# Tuning a minibinder against a Dyella japonica host attachment protein

The target is a host attachment protein from Dyella japonica, possibly a single domain of it.

Target sequence: MKKTVWIVVANRGVARLFQASQPTGPLEEMDAFIHPEARLRDQDLVTDRPGRGFERSGPGSHAEEPDSSVAEVEAGHFALELSRFLLKGRQEGRFDALVLIAAPGFLGSLRDRLNGSMKDRILLEVAKNLVHLDAHAVRSYLPERLYSAVEA

Starting minibinder: MEKDREEKRKILREEVEKHIEYFEEEINKYGKGSKNKKLIKVINKYYQMLKGIAKFMKENPDSDIEDKVAMRQLERVLEEFKEEIEKVR

Folding the sequences together gives this model.
């Protein structure tokens, strides 16, 4: 039994949507979201990659740090936008199961805005910022088999 | 291959800028005194999203992955705009 799995890869400023139509094999990149009002902190710019230590991947670490309450509000707005997109996709039958890959703080924000039915469809959560990785690298952070093809 | 990537990026940037200019013209046409406030709200929403794409590309000048993100976001923004503008006519 094959399922359509959506894989969300996100941080506070960017989200990428991938699809897996088989339990193994590569991901297809489907869609992307940019939140231009995001207030990114230096820790939000760190990319999780195999074999790399803590490292900044963008500009601005020497600029004025954004107000943490504003950053939290904007992250909430983005998480809400994403949750609405996912709900619409579920209602339209575009996926059966969900994988969430997101920077630790943002993962919680996104999960908290999903209803119980959507949460029941989550196969896996990965608390990592992988938004800058290609599909092959993203796939390596997931189990070789995403779900059983045999009914349980 | 490097030349092809730079050319594709230039085309994408120009496409985004053309849409920004179009939306700027639409906003100026209707102005602050527009009778159809729902129409202006939709136009401004997608104008801001387009400007966000341009900013994202400027901040990520040498990334093939981020160029693909920008392209997909542009496609989604334009499709959603078409759908939403039909609802407020």
């Amino acid at each position: 039994m094959k399922k359509t799995v959506w894989i969300v890869v996100a941080n506070r400023g960017v989200a990428r949507l991938f699809q897996a139509s088989q339990p193994t094999g590569p991901l297809e990149e489907m869609d992307a979201f940019i939140h231009p009002e995001a207030r990114l902190r230096d820790q939000d710019l760190v990319t999780d990659r195999p074999g790399r230590g803590f490292e900044r991947s963008g500009p601005g670490s020497h600029a004025e740090e954004p107000d943490s309450s504003v950053a939290e509000v904007e992250a909430g707005h983005f998480a809400l936008e994403l949750s609405r997109f996912l709900l619409k996709g579920r209602q339209e039958g575009r996926f059966d199961a969900l994988v969430l890959i997101a920077a630790p703080g943002f993962l919680g924000s996104l999960r908290d805005r999903l209803n119980g039915s959507m949460k029941d469809r989550i196969l896996l959560e990965v608390a990592k910022n992988l938004v800058h990785l290609d599909a092959h690298a993203v796939r390596s952070y997931l189990p070789e088999r995403l779900y059983s093809a045999v009914e349980a | 291959m490097e030349k092809d990537r730079e050319e594709k990026r230039k085309i994408l940037r120009e496409e985004v800028e053309k849409h920004i200019e179009y939306f700027e013209e639409e906003i100026n046409k209707y102005g602050k005194g527009s009778k159809n406030k729902k129409l202006i709200k939709v136009i401004n929403k997608y104008y801001q999203m387009l400007k966000g794409i341009a900013k994202f590309m400027k901040e990520n000048p040498d990334s093939d992955i981020e160029d693909k993100v920008a392209m997909r976001q542009l496609e989604r923004v334009l499709e959603e705009f078409k759908e939403e503008i039909e609802k407020v006519r």

The binder sets its second and third helices against the target's strands. Binder F56, V69 and Q73 gather around target I34, while I65 rests on target L133. Binder R72 lies against target E29 and D31, and R76 reaches the target's A32 backbone, F33 and E81.

All structures and binding effects here are computed, not observed. Each step mutates the best binder so far, called the template.

## Step 1

Assuming the binder acquires V to Q at position 69 and R to Q at 76, the predicted complex is less stable. V69 sits against target R16, A32 and I34, a partly greasy pocket that probably suits glutamine poorly. Q76 cannot reproduce the salt bridge to target E81. The variant finds no reliable placement.

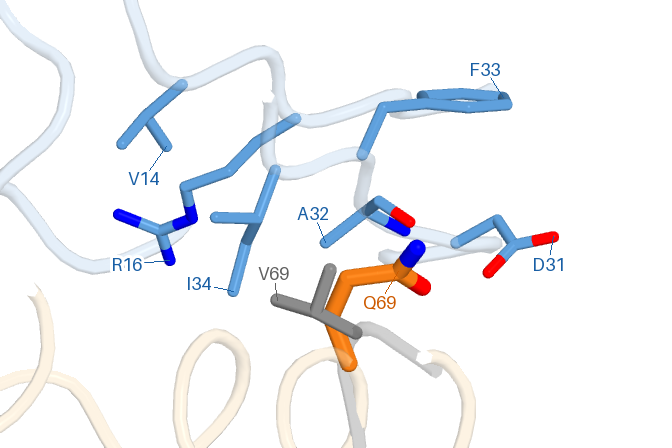
Position 69, V to Q, near target R16, A32 and I34, with the old side chain gray, the new orange and target residues blue. These views use one predicted model apiece and draw its polar contacts as dashes; the description keeps to bonds found in a majority of the models.

## Step 2

With I to R at position 53, F to Q at 56, R to E at 72 and Q to K at 73, the variant loses predicted affinity. Its docking is uncertain. Polar groups replace binder I53 and F56 beside hydrophobic target I34, and E72 may be repelled by target E29 and D31.

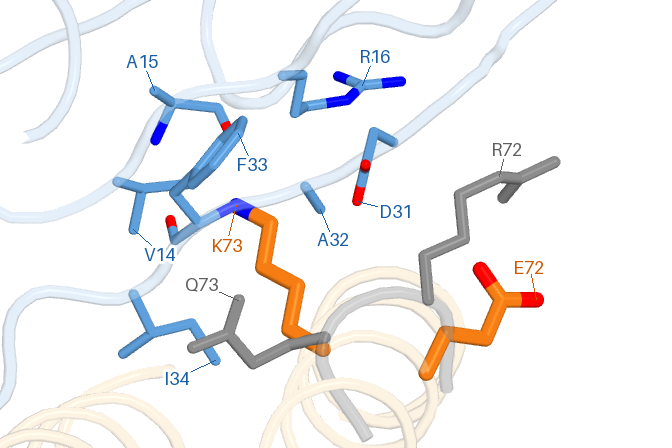
Q to K at 73 and R to E at 72, overlaid on the template's pose near target D31, F33 and I34.

## Step 3

I to H at position 65, R to Q at both 72 and 76, and E to I at 83: likely a poorer binder than the template. No dependable pose emerges. Losing I65's fit against target L133 or R76's salt bridge could be responsible; binder E83 only grazes target K88.

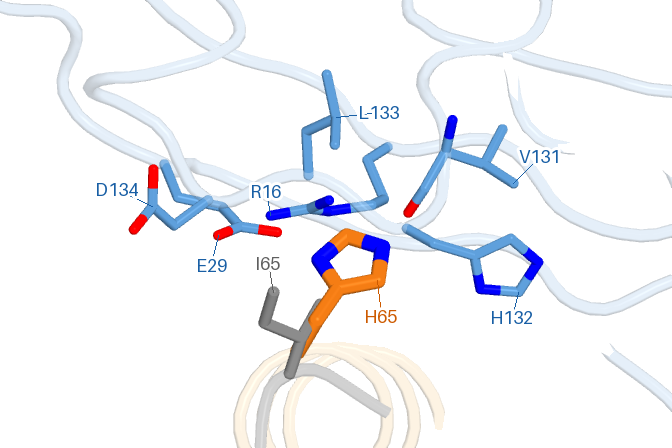
I to H at 65, overlaid on the template's pose near target H132, L133 and D134.

## Step 4

The computed outcome of G to P at position 52 and E to L at 83 is a loss of binding. Binder G52 only brushes target I34 and P36, but proline lacks a backbone NH and may kink helix 2. The variant's position on the target is unresolved.

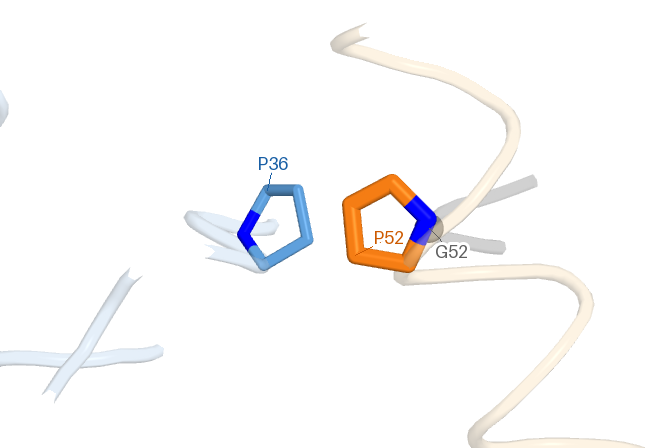
G to P at 52, overlaid on the template's pose beside target P36.

## Step 5

If the binder takes K to E at position 38 and V to I at 69, the modelled complex is more stable. I69 keeps valine's contacts with target R16, A32 and I34 and also reaches V14. Position 38 has no lasting contact before or after, so fuller hydrophobic packing is the likelier cause. Both mutations enter the template.

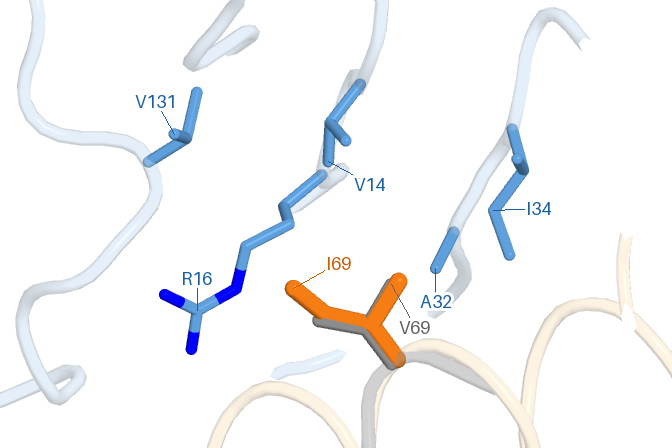
V to I at 69 among target V14, R16, A32 and I34, with the old binder overlaid on the new pose.

## Step 6

Carrying K to P at position 51, I to V at 53, E to Q at 66 and R to K at 72, the variant loses predicted affinity. The binder shifts, and K72 keeps target D31 and A32 but drops arginine's contacts with E29. Binder P51 meets target F54, Q66 hydrogen-bonds to target H132, and K55 pairs with target E37, while V53 still only skims target I34. The new contacts do not explain the loss; proline may strain helix 2.

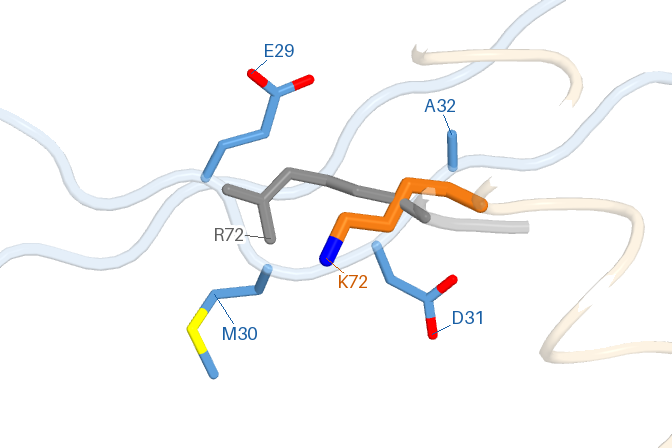
R to K at 72 beside target E29, D31 and A32.

## Step 7

I to D at position 53, E to R at 66, R to G at 72 and R to L at 76: likely a far poorer binder than the template. No credible complex forms. G72 has no side chain to cover the target strand, L76 cannot pair with target D31 or E81, and D53 puts charge beside target I34.

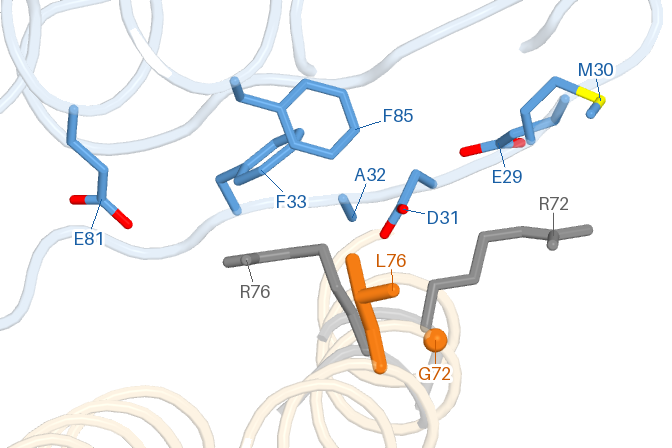
R to L at 76 and R to G at 72, overlaid on the template's pose near target E29, D31 and E81.

## Step 8

The modelled outcome of E to K at position 59 and A to G at 70 is a large loss of binding. Binder E59 forms a salt bridge with target R39, which lysine would repel. A70 hardly meets target I34, but glycine may loosen helix 3. The pose becomes unreliable.

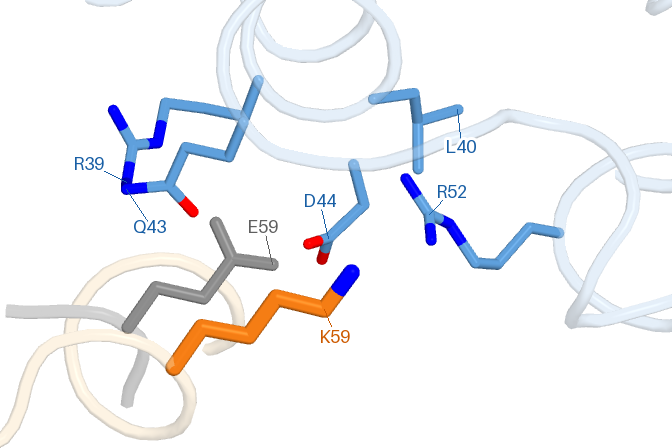
E to K at 59, overlaid on the template's pose near target R39 and L40.

## Step 9

Assuming I to Q at position 65 and R to Q at 76, the predicted complex is much less stable. Binder I65 now rests against target H132, L133 and D134, and R76 bridges target D31 and E81. Glutamine offers neither the compact hydrocarbon nor the charge, which may be why docking is unresolved.

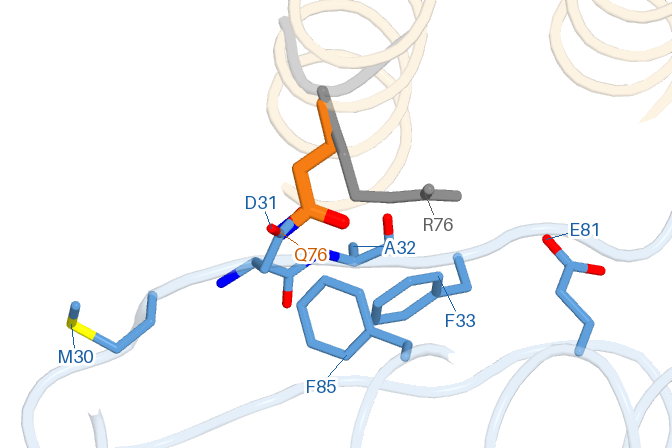
R to Q at 76, overlaid on the template's pose near target D31, F33 and E81.

## Step 10

With E to H at position 59, A to F at 70, R to N at 72 and Q to L at 73, the variant loses much of its predicted affinity. It has no trustworthy pose. H59 lacks the negative charge for target R39, bulky F70 may crowd target I34, and L73 offers no side-chain hydrogen bond to the neighboring strand.

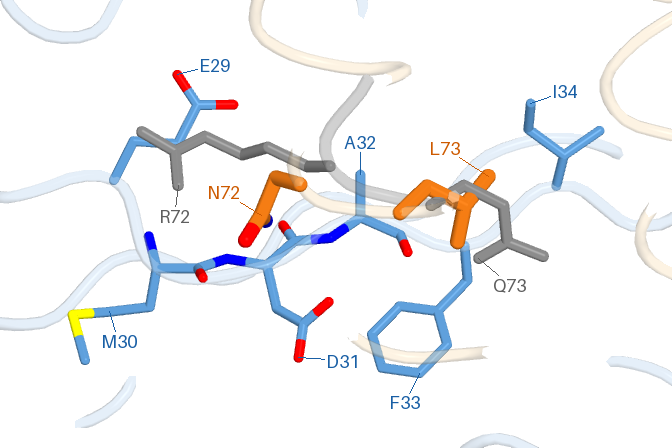
Q to L at 73 and R to N at 72, overlaid on the template's pose along target E29 to I34.

## Step 11

M to R at position 49 and R to K at 76: likely a poorer binder than the template. K76 keeps the salt bridge to target D31 and the hydrogen bond to the A32 backbone, but loses F33 and E81. R49 gives up methionine's faint touch on target E81. The binder shifts, its Q73 gaining a bond to target A32 while I69 leaves target V14 and I65 leaves target H132.

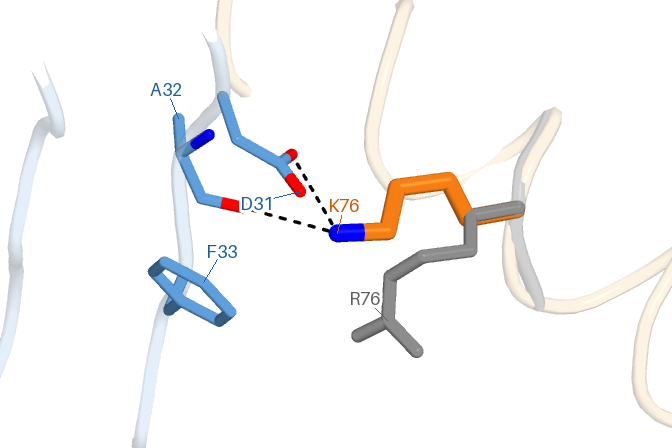
R to K at 76 by target D31, A32 and F33, with the old binder overlaid on the new pose.

## Step 12

The computed outcome of I to A at position 65 and A to I at 70 is a large loss of binding. Alanine is probably too short to cover the target's H132–D134 loop, while I70 adds bulk beside target I34. The variant cannot be placed reliably.

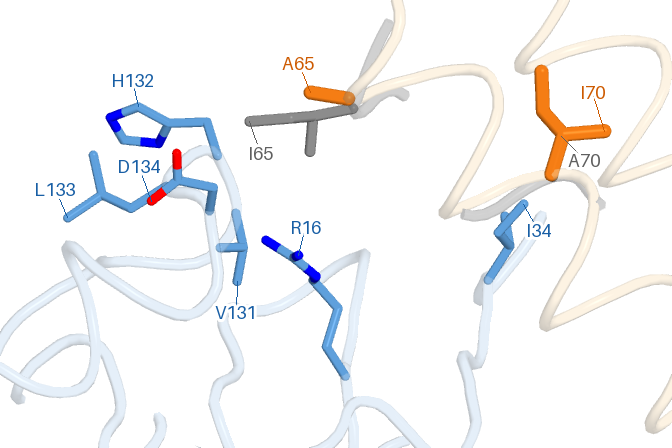
I to A at 65 and A to I at 70, overlaid on the template's pose near target I34, H132 and L133.

## Step 13

If the binder acquires N to H at position 60 and R to K at 76, the modelled complex is less stable. H60, in a binder loop, loses a marginal contact with target R39. K76 again lets go of target F33 and E81, and the binder slides, pulling I69 off target V14 despite new hydrogen bonds elsewhere. The repeat suggests that arginine's broad, flat guanidinium matters beyond its charge.

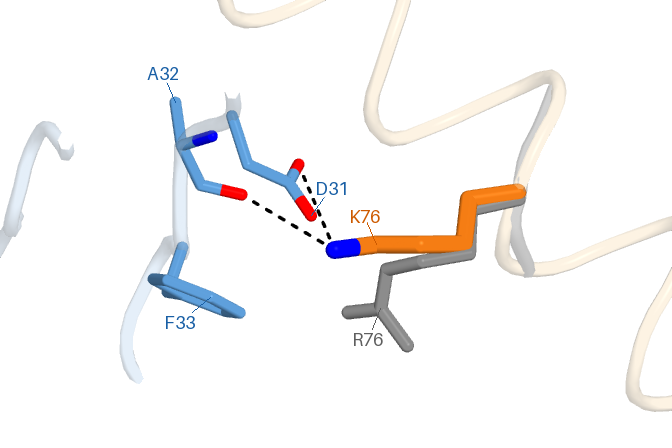
R to K at 76 near target D31, A32 and F33, with the old binder overlaid on the new pose.

## Step 14

Given K to Y at position 55, F to M at 56, R to L at 72 and R to A at 76, the variant's predicted affinity falls sharply. No convincing pose remains. Binder K55 touches target L40 in the template, but the clearer suspects are removal of the ring over target V14 and I34 and of R76's polar contacts.

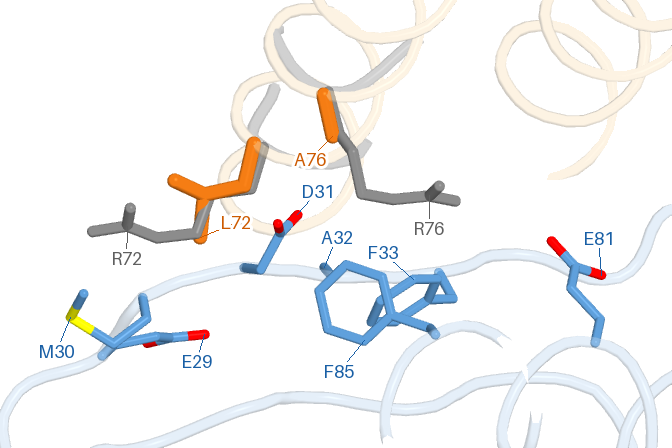
R to L at 72 and R to A at 76, overlaid on the template's pose near target D31, F33 and E81.

## Step 15

G to A at position 52 and R to L at 72: likely a far better binder than the template. A52 now presses against target P36 and may also stiffen helix 2. L72 gives up a hydrogen bond to the target's E29 backbone but still covers E29, D31 and A32, while binder K68 gains a salt bridge to E29. Position 72 thus appears to need no charge, and step 14's loss probably came from the other mutations. Both changes join the template, though their shares are unknown.

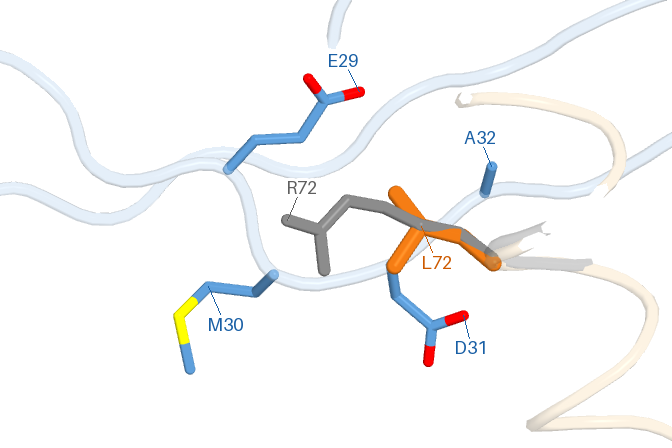
R to L at 72 against target E29, D31 and A32.

## Step 16

The predicted outcome of M to Q at position 49, I to V at 65, D to L at 67 and Q to T at 73 is a gain in binding. Q49 hydrogen-bonds to the target's I34 backbone and touches P36. T73 retains contact with target F33 and I34 and adds hydrogen bonds to the A32 and F33 backbone. V65 keeps target H132 and D134 but releases L133, and position 67 stays off the interface. Satisfying the strand's exposed backbone plausibly explains the gain. All four mutations are kept.

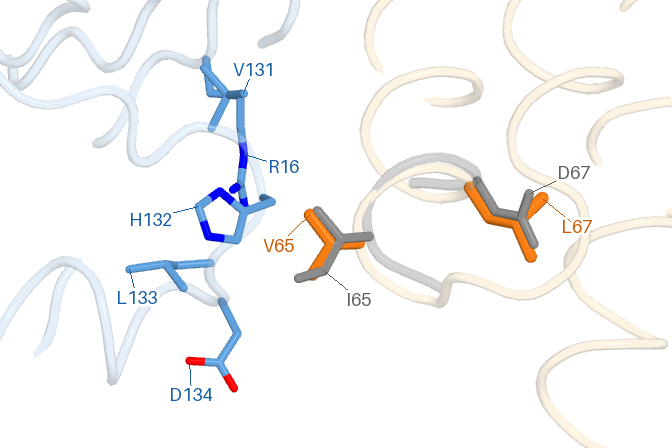
I to V at 65 and D to L at 67, with target H132, L133 and D134.

## Step 17

Assuming I to Y at position 53 and F to N at 56, the modelled complex is much less stable. Binder I53 and F56 both lean on target I34, with F56 also covering V14. Tyrosine may not fit, and small, polar asparagine would leave that patch exposed. The docking is again uncertain.

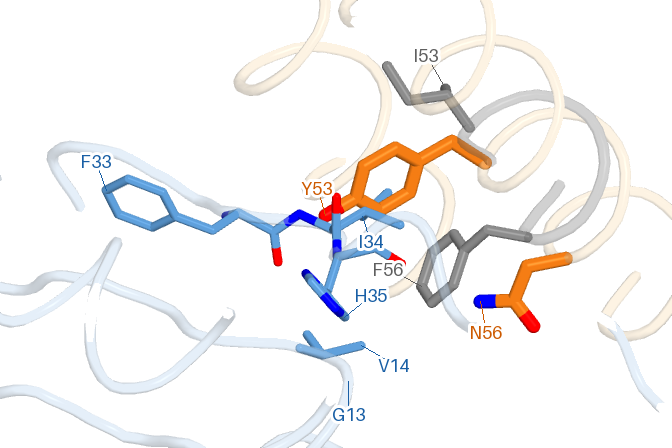
F to N at 56 and I to Y at 53, overlaid on the template's pose near target V14 and I34.

## What the target wants

The best design comes from step 16 and combines its mutations with those of steps 5 and 15. It has a confidently modelled interface and is predicted to bind far better than the start.

Final sequence: MEKDREEKRKILREEVEKHIEYFEEEINKYGKGSKNKELIKVINKYYQQLKAIAKFMKENPDSDVELKIAMLTLERVLEEFKEEIEKVR

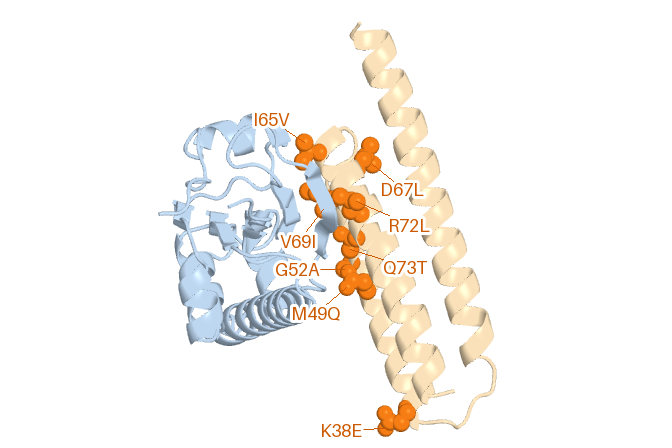
The final complex, with the target pale blue, the binder pale orange and side chains that differ from the start as orange spheres.

The predictions favor hydrophobic cover for target V14 and I34, supplied by binder I53, F56 and I69. Around it, they favor alanine at 52 against target P36, and valine or isoleucine at 65 against the target's H132 loop.

Along the target's E29–I34 strand, they favor binder Q49 and T73 for backbone hydrogen bonds, L72 for packing, and K68 opposite target E29. Arginine is preferred at 76, where it engages target D31, A32 and F33; every variant replacing it fares worse, even with lysine.

The predictions disfavor polar residues in the hydrophobic cluster, proline in helix 2, and replacing binder E59 or A70. Because mutations always come in groups, each single-position preference remains an inference.